# Reading a Binding Site on ClpS, One Side Chain at a Time

Let's begin with an arginine. It sits in a helix of our target, carrying a positive charge that an antibody can answer with an acid. Close by, a methionine and an alanine on a strand offer something quite different: a greasy patch with no charge at all. A good binder has to speak to both.

The target is ClpS, the ATP-dependent Clp protease adaptor protein, from Kutzneria. ClpS proteins help deliver certain substrates to a protease for degradation. The binder is an antibody Fv, a heavy and a light variable domain.

Target sequence, ClpS: MKQWQVVVHDDAVNFYAVVVDVLNRVGGLSYDNAIEAAKRIQETGMVAISSTSQHAAELTAVRLRGYGLDATIAWSKS

Starting design, both chains: VH: EVQLVESGGGLVQPGGSLRLSCAASGFTVRDSMIHWVRQAPGKGLEWVASIHEDLDIISYADSVKGRFTISADTSKNTAYLQMNSLRAEDTAVYYCARQFSRALDYWGQGTLVTVSS VL: DIQMTQSPSSLSASVGDRVTITCRASQSIEKSLAWYQQKPGKAPKLLIYSASILQSGVPSRFSGSRSGTDFTLTISSLQPEDFATYYCQQSGSTTWTFGQGTKVEIK

Modelled complex:
Amino acid sequence: MKQWQVVVHDDAVNFYAVVVDVLNRVGGLSYDNAIEAAKRIQETGMVAISSTSQHAAELTAVRLRGYGLDATIAWSKS
Amino acid sequence: EVQLVESGGGLVQPGGSLRLSCAASGFTVRDSMIHWVRQAPGKGLEWVASIHEDLDIISYADSVKGRFTISADTSKNTAYLQMNSLRAEDTAVYYCARQFSRALDYWGQGTLVTVSS
Amino acid sequence: DIQMTQSPSSLSASVGDRVTITCRASQSIEKSLAWYQQKPGKAPKLLIYSASILQSGVPSRFSGSRSGTDFTLTISSLQPEDFATYYCQQSGSTTWTFGQGTKVEIK
Repeated sequence: MKQWQVVVHDDAVNFYAVVVDVLNRVGGLSYDNAIEAAKRIQETGMVAISSTSQHAAELTAVRLRGYGLDATIAWSKS
Repeated sequence: EVQLVESGGGLVQPGGSLRLSCAASGFTVRDSMIHWVRQAPGKGLEWVASIHEDLDIISYADSVKGRFTISADTSKNTAYLQMNSLRAEDTAVYYCARQFSRALDYWGQGTLVTVSS
Repeated sequence: DIQMTQSPSSLSASVGDRVTITCRASQSIEKSLAWYQQKPGKAPKLLIYSASILQSGVPSRFSGSRSGTDFTLTISSLQPEDFATYYCQQSGSTTWTFGQGTKVEIK
């Protein structure tokens, strides 16, 4: 039901295409899933991406922030 | 246009209970992070609680844990703050606000809660 | 919890003055800081988010900057409508905190 998630928040800095590219290459999402995640961010202001553990979520969030995305972690329902 | 309207404030005795409502329009509460922030008379802002209903993400300030419960009714597009075991130090104007980019971009006008004998 | 130390608690200034308000975080929050303006009897208004990004509709005389855990709000030329109380707010953890506020008064 709940699991560790990487939460990516909308911002005024990154273009849609940049968000898709970073989610695909760094976030570990397939290209199609990166598109859907980026659309979700635009529509609702954030999206949750599943992770295998708290440590994995933290590492992914740090990497996404390094590429300029606004990422946090949460214990949440997918 | 995005709006939030708080209601339910009033005068209550210590130990009492009160439920605040935050009616939202122009966006969907289910898909948003909603926060409660309070301000005691003449004092600064204090964050109280937050909820993302769809993701079931809920957080509380230590000062209210165990006494306050944040919730949402998605069919009414409304968030709530149930306040139990109220104390004099809970006296404040209570704002609800919407999160965007980990800041609060829209706020209601607030509802006053007074806890006094 | 992450503590936000805001200074000064109040200041007096004249129209046209450059005003600087600072917040210091008790630990790293990267860019997870917002600035708000509040006038008496009104809800706070978001000015700046992500430390330095100006909210839509906010005049360009407002700016924010970061050096490590030190954050600064600057008003380049104070206007009559800028007399208010200003708050910083961190979102670097799941529990958010505000600075104690800075009241900007007319000299």

I number residues sequentially along each chain as shown. Binder residues carry the prefix H: or L:, and residues without a prefix belong to the target. So the arginine is R40, the methionine M46 and the alanine A48.

A structure prediction model supplies the poses, and its interface score underlies every effect I describe; nothing here is measured.

In the starting model, H:D31 and H:D54 both form salt bridges with R40. H:H52 rests on M46, H:L55 on A48, and H:D56 pairs with K2. The third heavy-chain loop reaches D10 and D70, while the light chain contributes L:E30, paired with R65, and L:Y49, against A12. Each mutant is compared with the working design, the best so far. Try to guess each result before I give it.

## Around D70, D10 and the outer strand

Our first mutant is H:R102T, in the third heavy-chain loop. Computed binding goes down, so the working design stays as it is. Before the mutation, R102 forms a salt bridge with D70 and lies against H9 and T72. The model offers no reliable placement for T102, but threonine is short and uncharged, so losing the pairing with D70 is a likely reason.

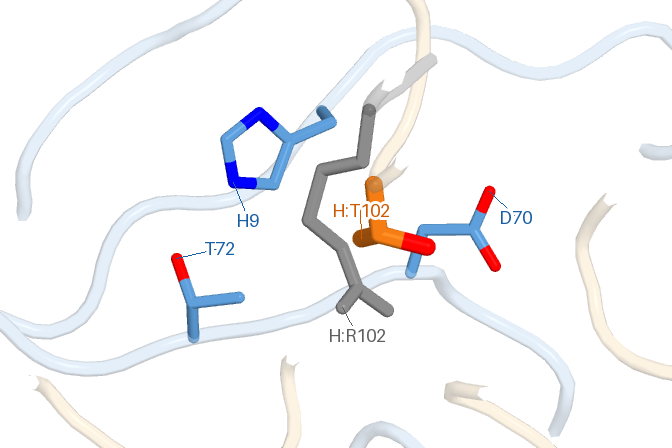
Close-up of H:R102T with target residues H9, D70 and T72; the old side chain is gray, the new one orange and the target blue. Dashes in these pictures mark polar contacts in a single prediction; a bond that most other predictions lack is treated as absent in the text.

Now the light chain, with L:S93V in its third loop. Predicted binding is unchanged, and the mutation is not carried forward. Neither the serine nor the valine holds a steady contact with the target. That probably explains why swapping a small polar side chain for a small greasy one matters so little here.

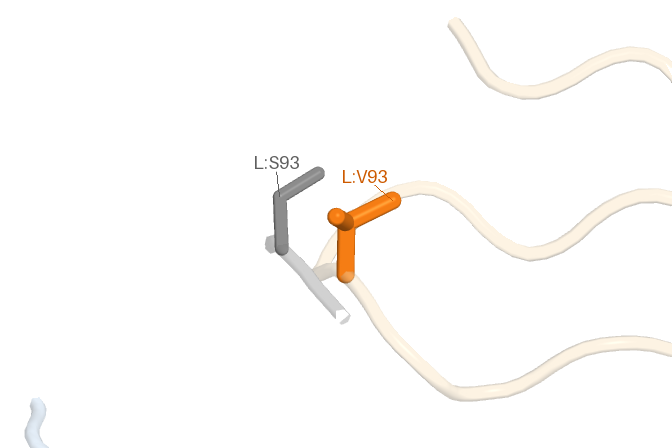
Close-up of L:S93V, with no target residue close enough to be drawn.

Next comes H:I57Q, in the second heavy-chain loop. Predicted binding is reduced, and I57 stays. The isoleucine packs against A74 and S76 on a target strand. Glutamine is of broadly similar size but polar, so it is probably a poorer partner for A74, though its modelled position is too uncertain to show what replaces the old contact.

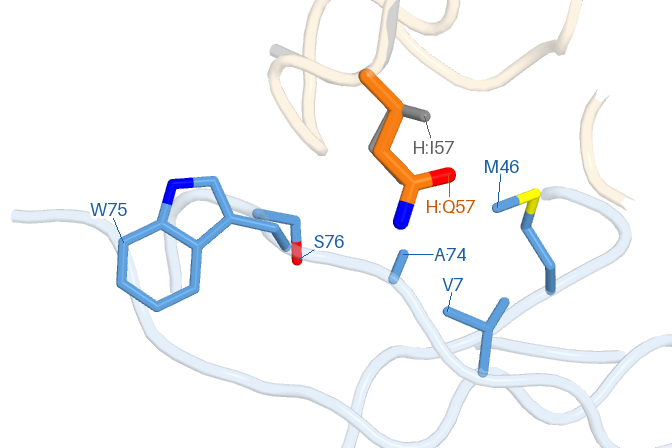
Close-up of H:I57Q, laid onto the earlier design's pose, with target residues V7, M46, A74, W75 and S76.

The mutant H:S101T takes us back to the third loop. Computed binding goes down, and the serine is kept. Its side chain hydrogen-bonds to the backbone of D10. Threonine keeps the hydroxyl group, so lost polarity can't be the explanation; the extra bulk may be unwelcome, but without a dependable pose that remains a guess.

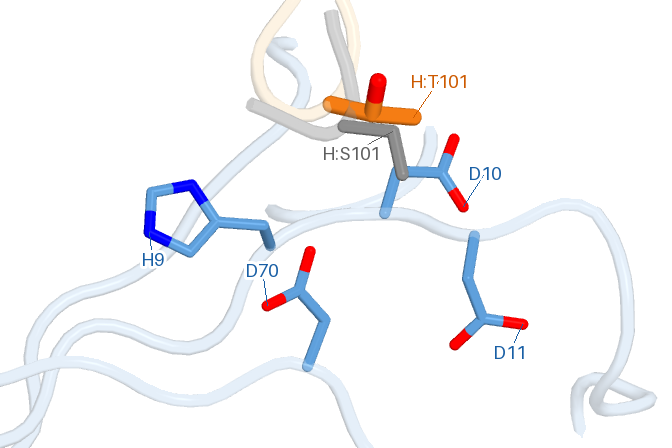
Close-up of H:S101T with target residues H9, D10, D11 and D70.

At H:R102 we now try lysine, H:R102K. Predicted binding is reduced, and arginine remains in the working design. This is an instructive comparison, because lysine keeps the positive charge facing D70. Charge alone therefore seems not to be enough. Arginine's larger, flatter end group may suit the combined contact with D70, H9 and T72 better, although the lysine's own contacts can't be read with confidence.

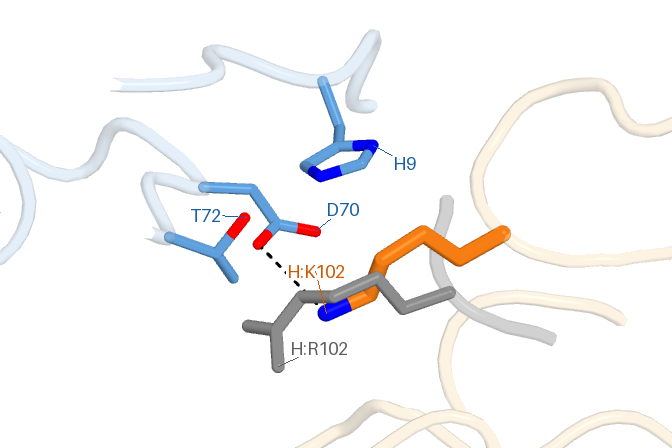
Close-up of H:R102K with target residues H9, D70 and T72.

## The second heavy-chain loop, from A48 to K2

H:L55 sits over the greasy part of the strand, and the mutant is H:L55I. For this one, computed binding goes down, and we keep the leucine. L55 packs on A48, while its backbone hydrogen-bonds with the backbone of K77. Isoleucine is just as greasy and has the same number of atoms, so the difference probably lies in its shape, branched closer to the backbone. The model doesn't settle where I55 goes.

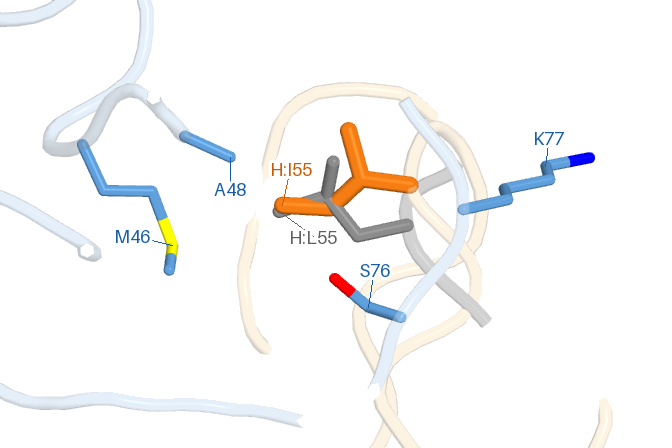
Close-up of H:L55I with target residues M46, A48, S76 and K77.

At the same position, H:L55E puts in an acid. Predicted binding is reduced, and the mutation is dropped. One might hope for a pairing with R40 or K77, both positively charged and nearby. No trustworthy pose shows one, and a charged group is likely to be a poor replacement for leucine against A48.

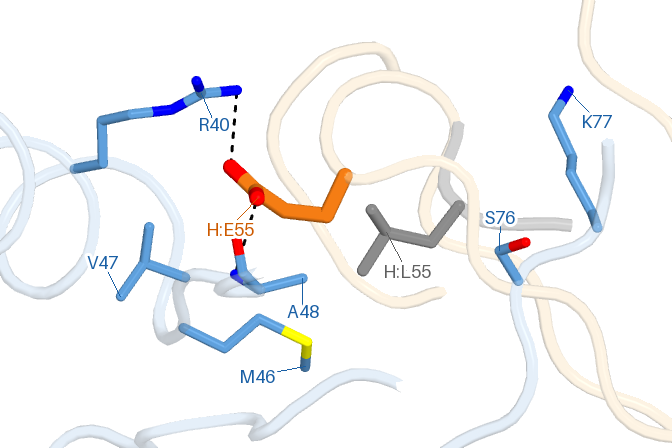
Close-up of H:L55E with target residues R40, M46, V47, A48, S76 and K77.

Over M46 the mutant is H:H52F. Computed binding goes down, so the histidine stays. H52 packs on M46, and on paper phenylalanine should enjoy a methionine too. But it is larger and has none of histidine's polarity, and either difference could count against it. Its new contacts are too uncertain to separate the two.

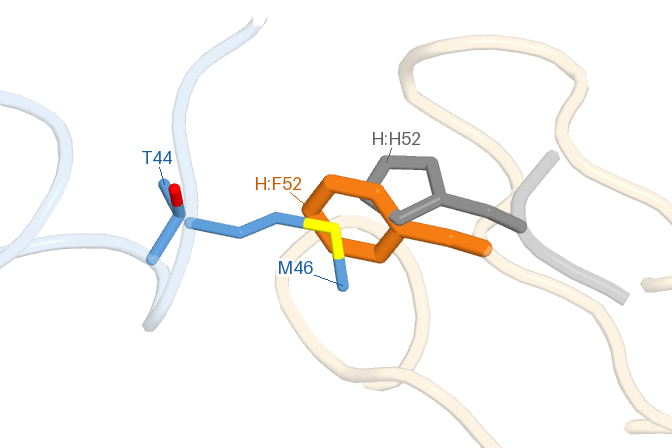
Close-up of H:H52F with target residues T44 and M46.

At the far end of the loop we make H:D56Y. Here predicted binding is reduced, and the aspartate is retained. D56 does several jobs at K2: its side chain forms a salt bridge, it packs against the lysine, and its backbone hydrogen-bonds to it. Tyrosine brings a large ring but no negative charge, so the loss of that pairing is the likeliest cause. The model leaves the ring's position open.

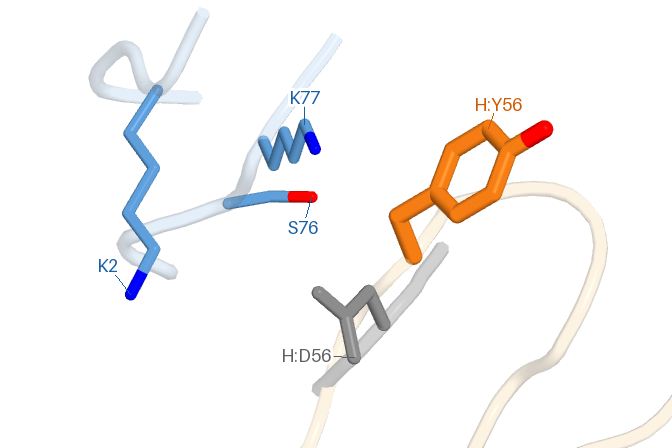
Close-up of H:D56Y with target residues K2, S76 and K77.

## The third heavy-chain loop, at D70 and D10

Here is H:R102N, which swaps the arginine facing D70 for a short, neutral, polar side chain. Computed binding goes down, and R102 stays put. Asparagine can still hydrogen-bond, but it can't supply the positive charge, and it is much smaller. Taken with threonine and lysine, this suggests that D70 and its neighbors favor arginine's charge and size together. As with those two, N102 has no firm placement.

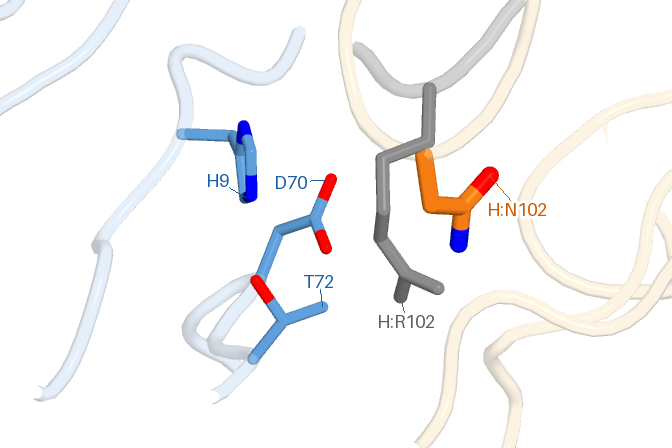
Close-up of H:R102N with target residues H9, D70 and T72.

Two positions back in the chain, we try H:F100G. Predicted binding is reduced, and the phenylalanine is kept. F100 packs against D10, an acidic loop residue. Glycine has no side chain with which to make any such contact, and the backbone becomes more flexible as well. Either could contribute, and no confident arrangement of the mutant helps us choose.

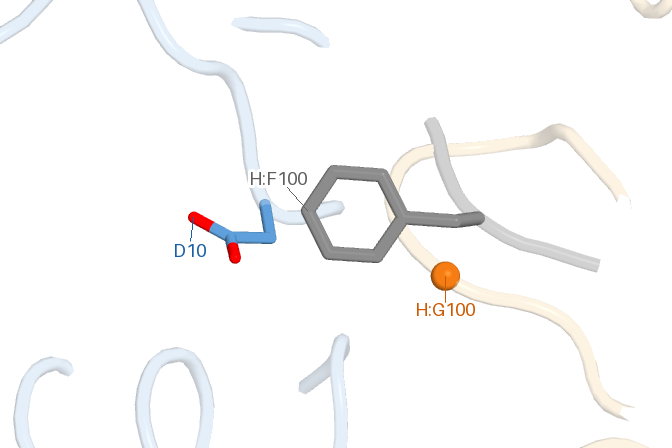
Close-up of H:F100G with target residue D10.

## The strand face at M46, A48 and A74

Back over M46, the mutant is H:H52Y. Computed binding goes down, and the working design holds on to its histidine. Tyrosine has a hydroxyl group that phenylalanine lacks, yet both fall short. What they share is a ring larger than histidine's, so size is a reasonable suspect, though the uncertain pose can't confirm it.

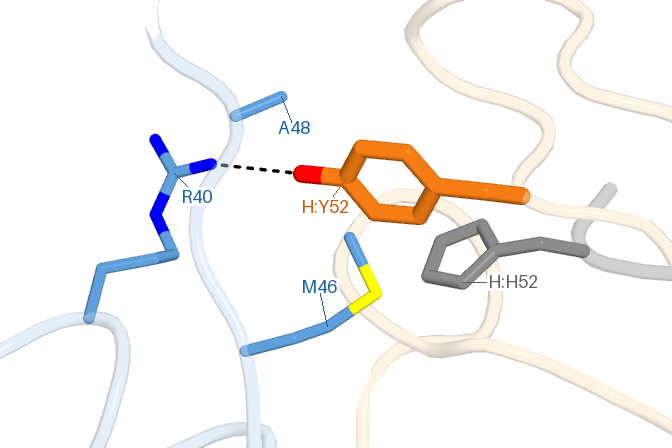
Close-up of H:H52Y with target residues R40, M46 and A48.

Now H:L55Y, at the position over A48. Computed binding goes up, and Y55 joins the working design. The leucine packs on A48 alone; the tyrosine spreads across R40, M46, V47, A48 and S78. Its side chain also hydrogen-bonds to the backbone of A48, and the backbone link with K77 survives. A large aromatic ring with a polar hydroxyl probably suits this mixed surface, greasy in the middle and polar at its edges.

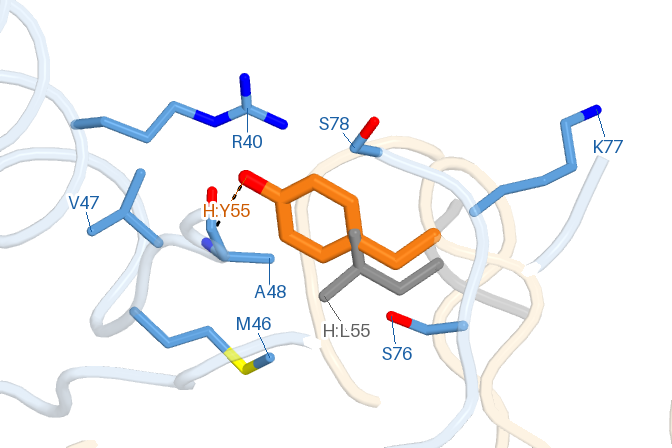
Close-up of H:L55Y with target residues R40, M46, V47, A48, S76, K77 and S78.

From that design we make H:Y55V. Predicted binding is greatly reduced, and Y55 stays. Valine is greasy but small, and it has neither the ring nor the hydroxyl. It probably can't cover the surface that tyrosine spans from R40 to S78, although the model doesn't place it with confidence.

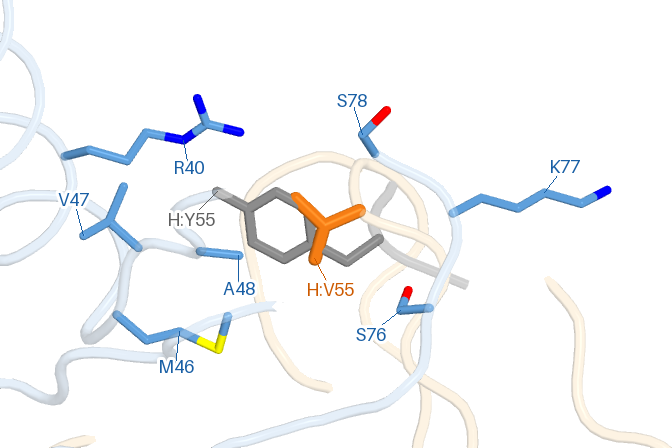
Close-up of H:Y55V with target residues R40, M46, V47, A48, S76, K77 and S78.

Two residues along, the mutant is H:I57G. Computed binding goes down by a wide margin, and we keep the isoleucine. I57 still packs on A74 and S76, and glycine removes that side chain altogether. Glutamine, which has size without greasiness, also falls short here, so this spot seems to want a side chain that has both. The glycine mutant's own interface can't be read reliably.

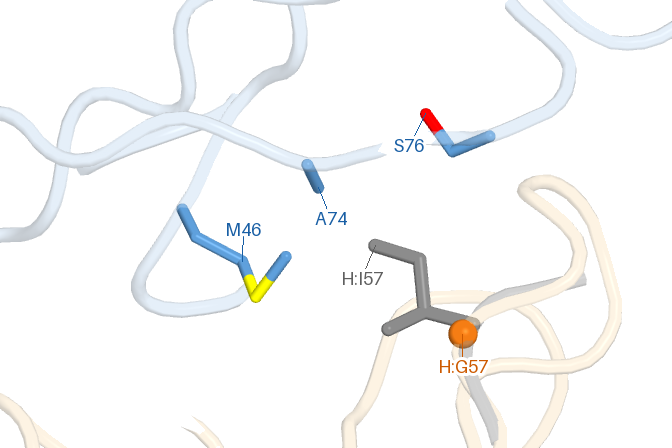
Close-up of H:I57G, laid onto the earlier design's pose, with target residues M46, A74 and S76.

## The helix end at E43 and T44

At H:F100 we now try arginine, H:F100R. Predicted binding is greatly improved, and R100 becomes part of the working design. By this stage F100 packs on D10, T44 and G45. The arginine keeps to T44, and its side chain hydrogen-bonds to the backbone of both E43 and T44. Phenylalanine's side chain has no polar group to do that, which is a plausible reason for the gain. Next door, H:S101 changes its grip on D10: its side chain gives up the bond to D10's backbone, and its own backbone now hydrogen-bonds to D10.

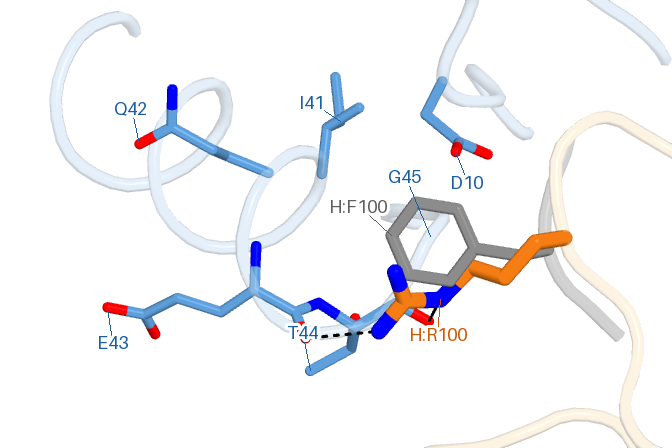
Close-up of H:F100R with target residues D10, I41, Q42, E43, T44 and G45.

With R100 in place, we test H:Y55E. Computed binding goes down sharply, and the tyrosine remains. Y55 now also hydrogen-bonds to R40, on top of its broad packing. Glutamate keeps only the contact with A48 and the backbone link to K77, and no salt bridge with R40 appears. Further away, H:D56 loses its packing on K2 and its backbone hydrogen bond there, and H:R100 loses its bond to the backbone of E43. A smaller, charged side chain probably can't replace the ring's wide contact.

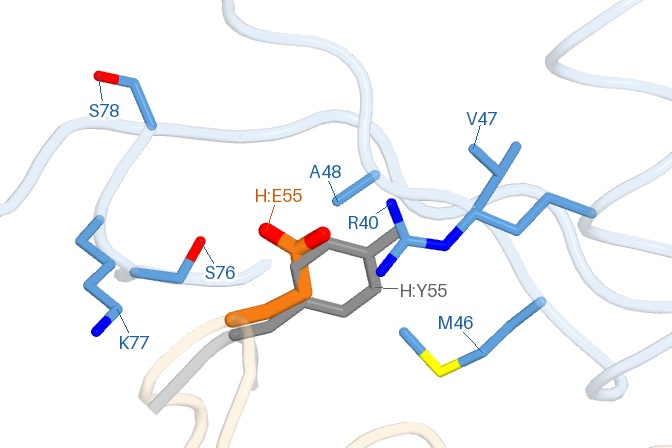
Close-up of H:Y55E with target residues R40, M46, V47, A48, S76, K77 and S78.

## The light chain's edge at A12

Our last stop is a framework residue, with the mutant L:Y49L. Predicted binding is improved, and L49 is carried forward. The tyrosine packs on A12, a small loop residue, whereas the leucine only grazes it. So a contact shrinks while the prediction gets better, and the listed contacts don't explain why.

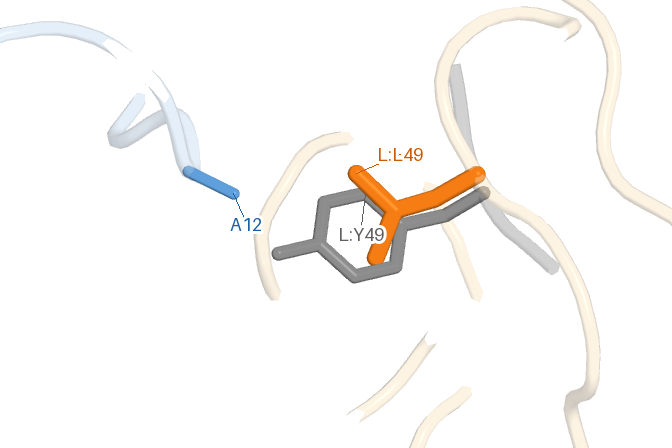
Close-up of L:Y49L with target residue A12.

That mutant is the overall best. It carries H:L55Y/H:F100R/L:Y49L, and its predicted binding is greatly improved over the starting design.

Final design, both chains: VH: EVQLVESGGGLVQPGGSLRLSCAASGFTVRDSMIHWVRQAPGKGLEWVASIHEDYDIISYADSVKGRFTISADTSKNTAYLQMNSLRAEDTAVYYCARQRSRALDYWGQGTLVTVSS VL: DIQMTQSPSSLSASVGDRVTITCRASQSIEKSLAWYQQKPGKAPKLLILSASILQSGVPSRFSGSRSGTDFTLTISSLQPEDFATYYCQQSGSTTWTFGQGTKVEIK

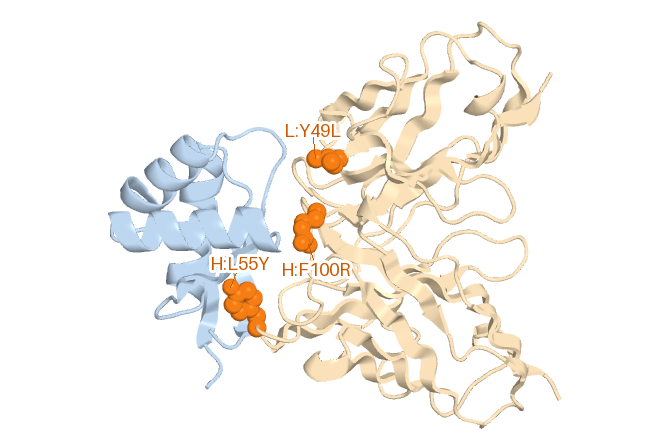
The whole final complex, with the target in pale blue, the binder in pale orange and the side chains that differ from the start as orange spheres.

## What this target wants from a binder

The predictions favor a heavy chain that does most of the work. Over M46 and A48, position H:55 calls for a broad aromatic side chain with a polar tip. Tyrosine does better than leucine there, while isoleucine, valine and glutamate all fall short. Beside it, H:52 favors histidine over the larger rings of phenylalanine and tyrosine. H:57 wants a greasy side chain of real size against A74 and S76, not glutamine or glycine.

The charges need matching as well. H:D54 pairs with R40 and H:D56 with K2, so acids look sensible at both, though only H:56 is tested, and only with tyrosine. At H:102, facing D70, arginine is preferred to lysine, asparagine and threonine, so a positive charge by itself is not a safe substitute.

At H:100, the end of the helix favors a long side chain that can hydrogen-bond to the backbone around T44. Arginine brings the large gain there, and glycine is best avoided. Next to it, H:101 favors serine near D10, and even threonine costs something.

The light chain offers quieter lessons. L:E30 pairs with R65 but is never varied. L:49 favors leucine over tyrosine for reasons the contacts don't reveal, and L:93 seems indifferent to the one change tried. All of this is what the model expects; whether any of these designs truly binds ClpS is still unknown.